Engineer: The target is a GmrSD restriction endonucleases N-terminal domain-containing protein.

Target sequence: MSTRIPQPIIKFSESGVMISDLVDKRHGYTAEDYPWARKMLGKFPIPTWQRDSVWTLKQKVSFIESCYLGYDIGSIVVNGYLDLDDNTLAEYSDCLIDGQQRVEALLDYTSDKFKVFGFYYSELERSEQSRFLYRELGKRTTDCFDERKLKVVYNHLNFSGTNHLESERA

Starting minibinder: MSKEGRTERQKKRLKNKVQNRAEILMDYLEDEVEKLRASGEDLEYADILQKQYDFAKEKYDNLTNEEADEKLEMVESIMKELV

Structure prediction before any mutation:
């Protein structure tokens, strides 16, 4: 019998991901595998219905500071992948469902787009860079290849909390 | 299907992950060894770290897709100890 409380829309597993896994330029993910994506953000294909990141420079700097200082830096949400019989990937494989701003901040910082604590990333000693890259974020992974469910999950994660622009859900 | 049901894509992704983590470890070790030797501080520890670097370089420079499963746990364990 149906209940008054809905069932979970989607299931996911929880794990960690190192910053290095998010910013590695030699990741081997190629845009040709994701013809449905409007762009690649690092290794992550971004669906056409996801909006661009809206973090200011100040927000990006604050996030990187939190990474160094050991504050909780949250989780990203990613989709798994499904190999099809023709050696292609199912639509929405590997997409980044939540965490665009954080991933963009990490990519920008490790590409020397801005300073944190007075230094560009490339100015750090190699061991300091290694310690940064070793830090983990949470990662939640789902296996969902239904566009409608993905959009619902995306909207809930990105527009229902308090970590968005103040005007977003007017 | 290849070894243990992994596709060629799964093997390649795992290999890249292991290589990336091994490079981070080697960068850390090389820099720490350089600093210890330059300062003259704790040269015995510097030699221990150098052996870890040499071991990592030998094990991970020629990593094959098949080896990647075995070596992910190893590199992660070393990283937890040192980084």
């Amino acid at each position: 019998m149906s209940t008054r409380i809905p069932q979970p829309i989607i299931k996911f597993s929880e794990s960690g991901v190192m910053i290095s896994d998010l910013v590695d330029k030699r990741h081997g993910y190629t845009a040709e595998d994701y013809p449905w994506a409007r762009k690649m953000l690092g290794k992550f294909p971004i669906p056409t219905w996801q909006r661009d990141s809206v973090w200011t420079l100040k927000q990006k700097v604050s996030f990187i500071e939190s990474c160094y200082l050991g504050y909780d830096i949250g989780s990203i949400v990613v989709n798994g992948y499904l190999d099809l019989d023709d050696n292609t990937l199912a639509e929405y494989s590997d997409c980044l469902i939540d965490g665009q701003q954080r991933v963009e901040a990490l990519l920008d910082y490790t590409s020397d787009k801005f300073k944190v604590f007075g230094f560009y990333y490339s100015e750090l000693e190699r061991s300091e860079q290694s310690r940064f890259l070793y830090r983990e974020l949470g990662k939640r992974t789902t296996d969902c290849f239904d566009e409608r469910k993905l959009k619902v999950v995306y909207n809930h994660l990105n527009f229902s909390g308090t970590n968005h622009l103040e005007s977003e859900r007017a | 299907m290849s070894k243990e049901g992994r596709t060629e894509r799964q093997k390649k992704r795992l290999k890249n992950k292991v290589q990336n983590r091994a490079e981070i470890l080697m960068d850390y070790l090389e820099d720490e060894v350089e600093k210890l030797r330059a300062s003259g501080e704790d040269l015995e520890y510097a030699d221990i770290l150098q052996k870890q670097y040499d071991f990592a370089k030998e094990k991970y420079d020629n990593l094959t897709n098949e080896e990647a499963d075995e070596k992910l746990e190893m590199v992660e364990s070393i990283m937890k100890e040192l980084v």

Analyst: Every structure and outcome here is predicted, with no experimental check.

Engineer: How does the binder fare with R13H+M79V+K80L?

Analyst: It ranks worse, so the starting design remains the template. In the binder's first helix, Arg13 pairs with target Asp94, hydrogen-bonds to Tyr34 and lies against Tyr29 and Tyr81. The shorter histidine reaches only target Gly28 and Tyr29. Val79 also loses methionine's contact with target Tyr134, so the blame may be shared.

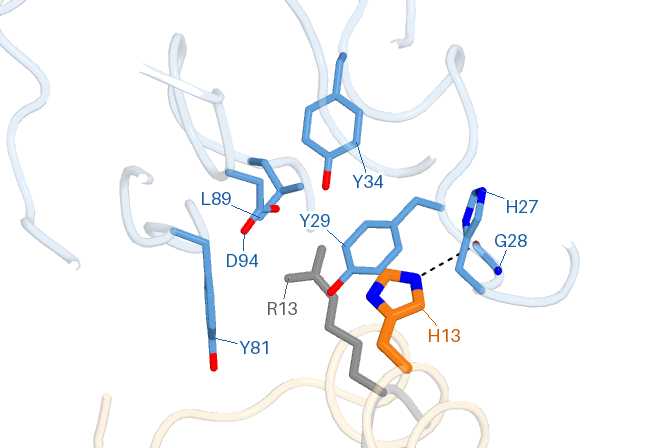
R13H near target Tyr29, Tyr81 and Asp94, with the old side chain gray, the new orange and target residues blue. Throughout, dashed lines are the polar contacts of just the one model drawn; the text follows the consensus of the predictions, so the two can differ.

Engineer: What about K80F?

Analyst: It is predicted to be neutral. Lys80, in the binder's third helix, has no stable target partner, and phenylalanine only grazes target Tyr134. Lysine stays.

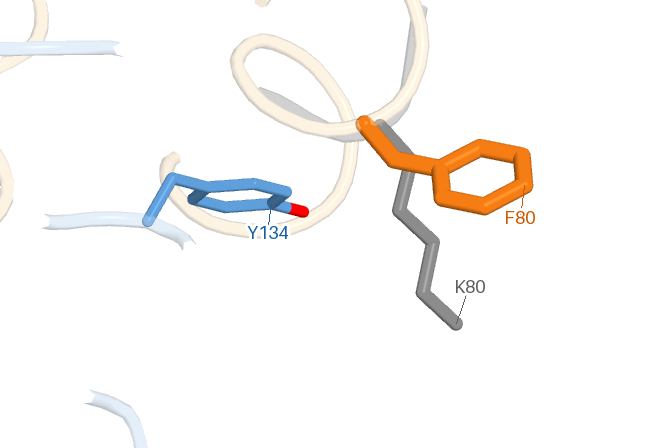
K80F beside target Tyr134.

Engineer: And E34M?

Analyst: It ranks about level and is not kept. Methionine gives up a salt bridge to target Arg126, but binder Asp27 forms one, which may compensate.

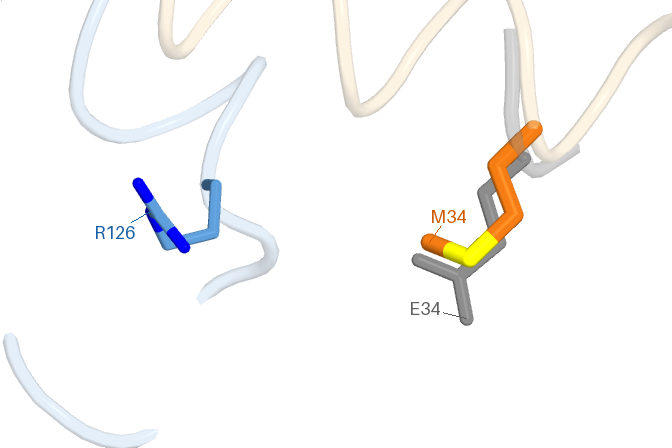
E34M with target Arg126.

Engineer: What does V83M do at the binder's tail?

Analyst: It brings a predicted gain and becomes the template. Valine rests against target Arg131, whereas Met83 reaches Ser130 and Tyr134 and hydrogen-bonds to Arg131 through its backbone. Binder Tyr28 also gains a hydrogen bond to that arginine. The longer side chain probably covers this patch better.

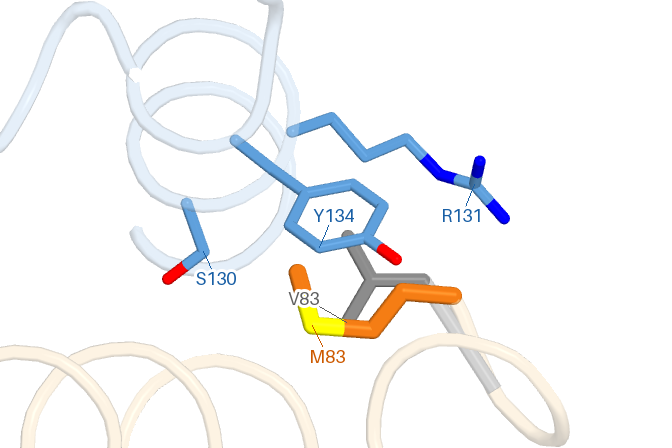
V83M among target Ser130, Arg131 and Tyr134.

Engineer: How does R9K+R13L+I24G compare?

Analyst: It ranks far worse. Binder Arg9 normally pairs with target Asp33 and Asp83, Arg13 with Asp94, and Ile24 sits against Ser130 and Leu133. The variant cannot be placed reliably, so its contacts are unknown. Losing both arginines and putting flexible glycine in a helix are plausible causes.

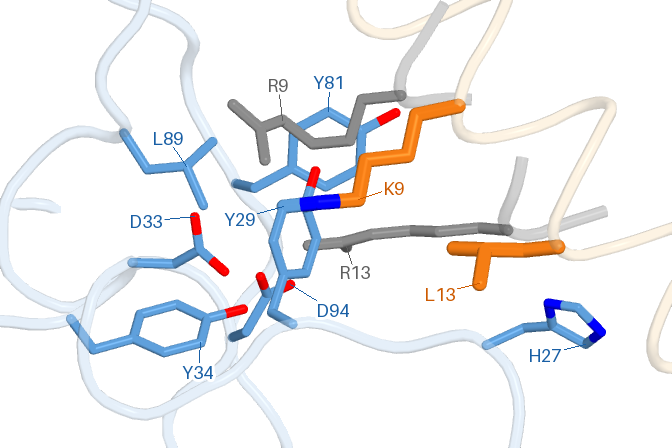
R9K+R13L with target Asp33, Tyr81 and Asp94.

Engineer: And R9E+R13E+D27L?

Analyst: That is a large predicted loss. The binder shifts, and both glutamates settle around target Gly28 and Tyr29 without the arginines' salt bridges, probably repelled by the target's aspartates. Binder Leu27 touches target Arg126 but cannot pair with its charge as aspartate does.

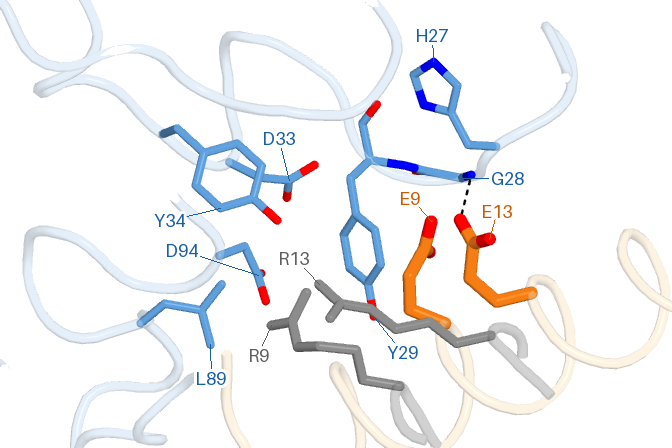
R9E+R13E with target Tyr29, Asp33 and Asp94.

Engineer: What happens with T7R+R9V+N16D?

Analyst: It comes out behind in the prediction. Binder Val9 trades arginine's salt bridges for contact with target Tyr29, and binder Asp16 loses asparagine's hydrogen bond to the target's His27 backbone. The new Arg7 finds no lasting partner, so a nearby positive charge apparently cannot replace Arg9.

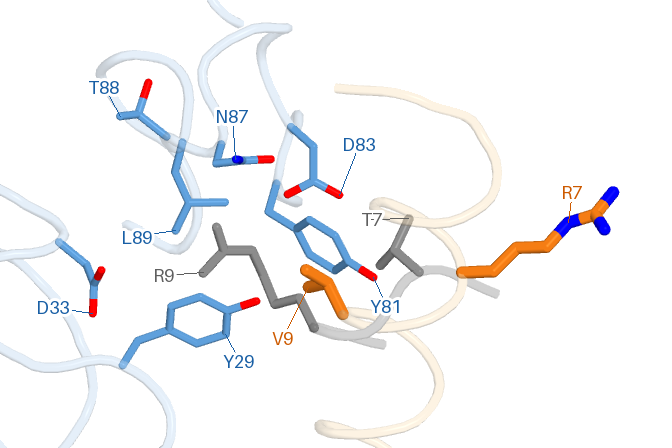
T7R+R9V with target Tyr29, Asp33 and Asp83.

Engineer: Does E32D matter?

Analyst: It is predicted to be deleterious. Binder Glu32 hydrogen-bonds to target Ser127, which aspartate, one carbon shorter, only brushes. Binder Lys35 loses its bond to that serine too. Since the charge is unchanged, reach seems to matter.

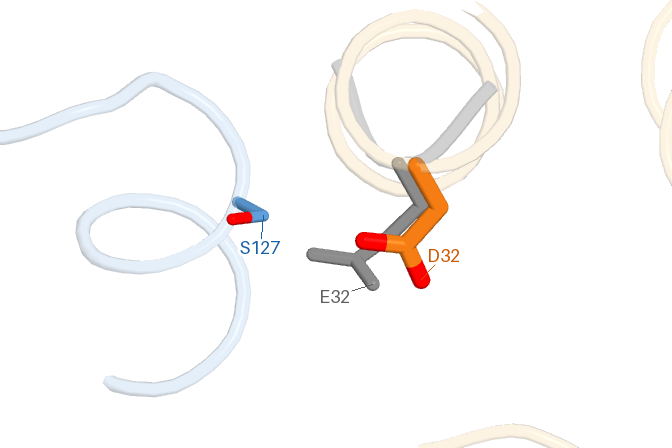
E32D beside target Ser127.

Engineer: Where does E30D+K80E+M83V land?

Analyst: Far behind in the prediction. Binder Asp30 keeps the salt bridge to target Arg126, but Glu80 loses a backbone hydrogen bond to target Tyr134, and Val83 retains only Tyr134 among methionine's partners. Undoing V83M probably contributes, though this round cannot apportion the loss.

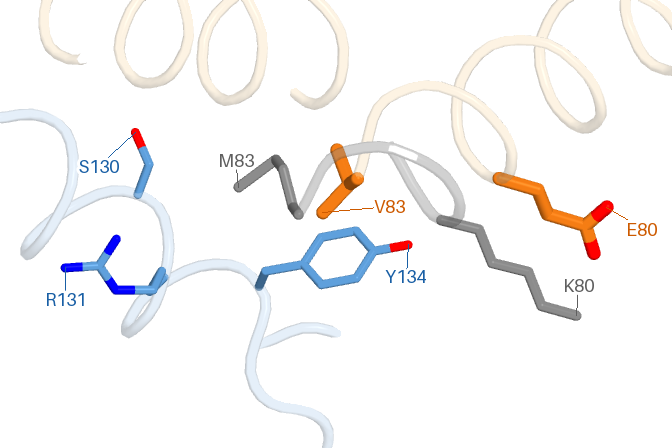
K80E+M83V with target Ser130, Arg131 and Tyr134.

Engineer: What about D27N+K71L+I78L?

Analyst: It ranks better, and all three substitutions enter the template. Binder Asn27 still touches target Arg126, without aspartate's salt bridge. Binder positions 71 and 78 have no consistent target contact before or after. The contacts do not explain this gain.

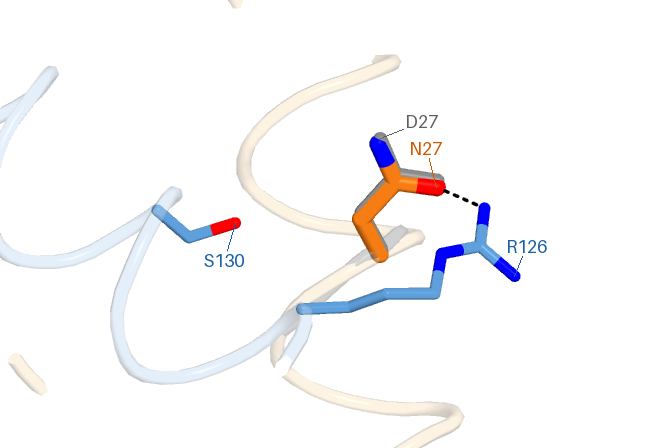
D27N near target Arg126 and Ser130.

Engineer: And R9K+R21Q+I24L?

Analyst: That gives a predicted loss. Despite its positive charge, binder Lys9 loses the salt bridges to target Asp33 and Asp83, perhaps because it lacks arginine's broad, forked tip. Gln21 keeps target Met18 but loses the pairing with Asp21, while Leu24 no longer touches target Ser20.

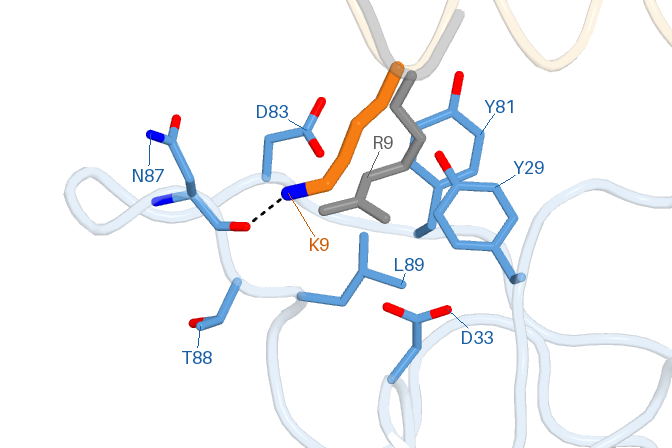
R9K with target Asp33, Asp83 and Asn87.

Engineer: How does K15L+R21H+I24V do?

Analyst: It comes out ahead in the prediction and becomes the template. Binder His21 replaces the salt bridge to target Asp21 with a hydrogen bond, and Val24 trades target Ser20 for Met18 while keeping Ser130 and Leu133. Binder Asn20 gains contacts with target Ser20 and Asp21, while position 15 stays off the interface. Smaller side chains may seat the helix better, but no substitution is isolated.

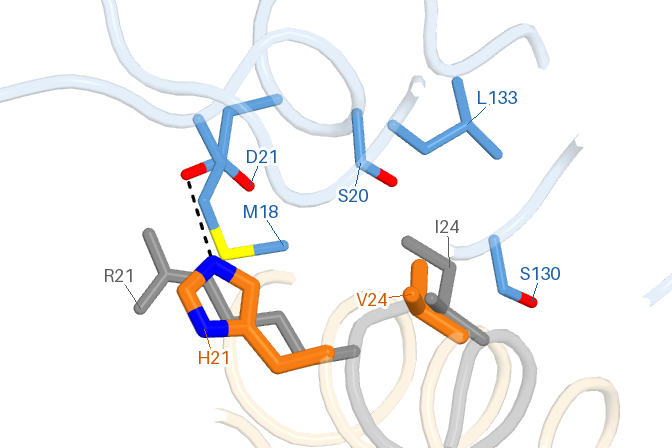
R21H+I24V among target Met18, Asp21 and Leu133.

Engineer: What comes of R13Q+K35R+Y60H?

Analyst: It ranks worse. Binder Gln13 hydrogen-bonds to target Tyr29 but, being uncharged, forfeits the Asp94 salt bridge. Arg35 loses lysine's links to target Glu125 and Ser127, and His60 loses a faint touch on target Arg26. The missing charge pairs are the likelier cause.

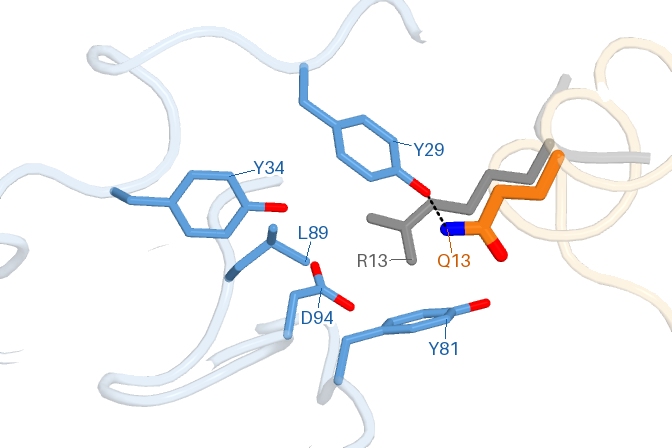
R13Q with target Tyr29, Tyr81 and Asp94.

Engineer: And H21N+D31H+M83N?

Analyst: The predicted loss is large. Binder Asp31 pairs with target Arg126 and hydrogen-bonds to Ser127, whereas histidine touches both without those bonds. Asn83 keeps only target Tyr134, and Asn21 moves its hydrogen bond from target Asp21 to Ser20. These changes may add up.

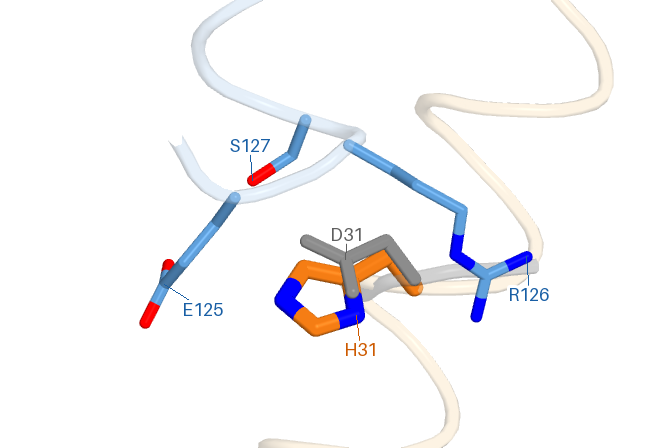
D31H beside target Glu125, Arg126 and Ser127.

Engineer: What is the effect of N20T+H21R+M79Y?

Analyst: It is predicted to be deleterious. Binder Arg21 regains its salt bridge to target Asp21, but Thr20 hydrogen-bonds to target Asp24 instead of Ser20 and Asp21. Binder positions 79 and 24 both lose target Met18, which may loosen the nonpolar packing.

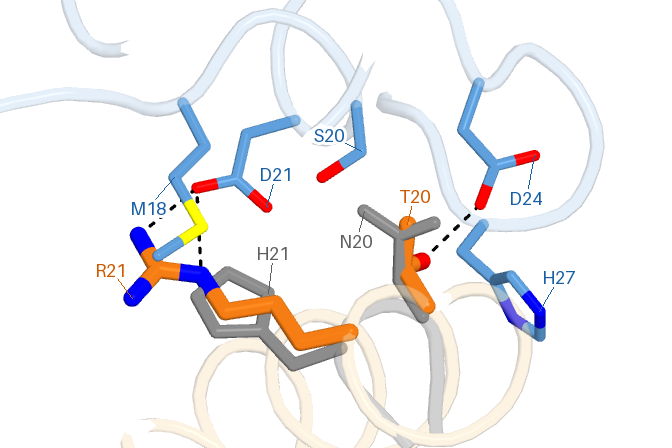
N20T+H21R with target Ser20, Asp21 and Asp24.

Engineer: How about E32V+A56V+M83L?

Analyst: It ranks about the same, so the template stands. Binder Leu83 covers the same target residues as methionine, and position 56 remains out of contact. Val32 loses the hydrogen bond to target Ser127, so either that bond is dispensable or the other substitutions compensate. Reach alone may therefore not explain E32D.

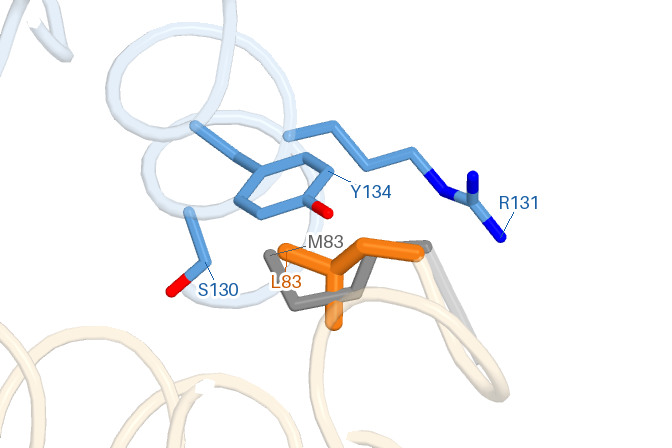
M83L among target Ser130, Arg131 and Tyr134.

Engineer: And E30Q?

Analyst: It is predicted to be neutral and is not adopted. Glutamine still lies against target Arg126, with a hydrogen bond replacing the salt bridge, so charge seems optional here.

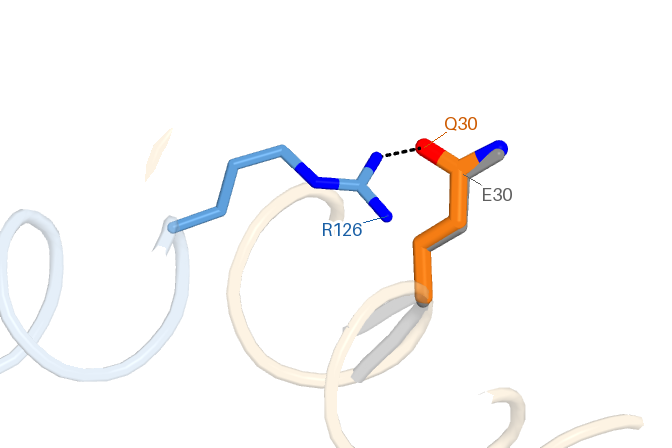
E30Q beside target Arg126.

Engineer: What does H21R+V24I+M83V give?

Analyst: A predicted loss. Binder Arg21 recovers its salt bridge and Ile24 touches target Ser20 and Tyr134, but no longer Met18. Val83 loses target Ser130, and binder Asn20 loses its bond to target Asp21. These reversions undo parts of two earlier gains.

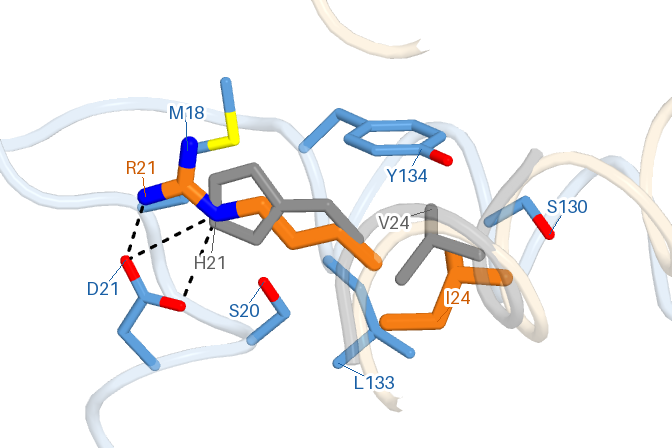
H21R+V24I with target Met18, Asp21, Leu133 and Tyr134.

Engineer: Which design is best overall?

Analyst: The template carrying K15L+R21H+I24V+D27N+K71L+I78L+V83M. It ranks far better than the start, and its interface is predicted with confidence.

Final sequence: MSKEGRTERQKKRLLNKVQNHAEVLMNYLEDEVEKLRASGEDLEYADILQKQYDFAKEKYDNLTNEEADELLEMVESLMKELM

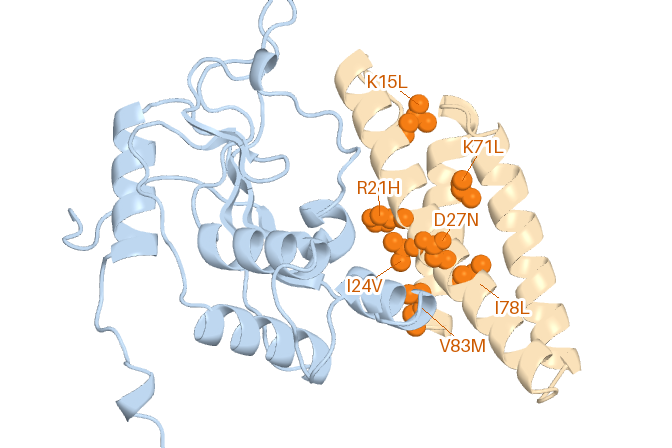
The final complex, with the target pale blue, the binder pale orange and side chains that differ from the start as orange spheres.

Engineer: What does this target want from a binder?

Analyst: The predictions favor arginines at binder positions 9 and 13, facing the target's aspartates and tyrosines. Mid-helix, they favor hydrogen-bonding Asn20 and His21 with a compact, nonpolar Val24. Further along, binder Tyr28 lies against target Ser130 and Arg131, while Asp31, Glu32 and Lys35 supply polar partners for target Glu125 through Ser127. Near target Tyr134, they favor binder Met79 and a sizeable nonpolar residue at 83, methionine or possibly leucine.

The acids at binder positions 30 and 34 each appear replaceable. The predictions disfavor aspartate at 32 and valine at 83, as well as combinations that replace Arg9, Arg13 or Asp31, or put glycine at 24. Lessons from those grouped substitutions are less certain for any single position.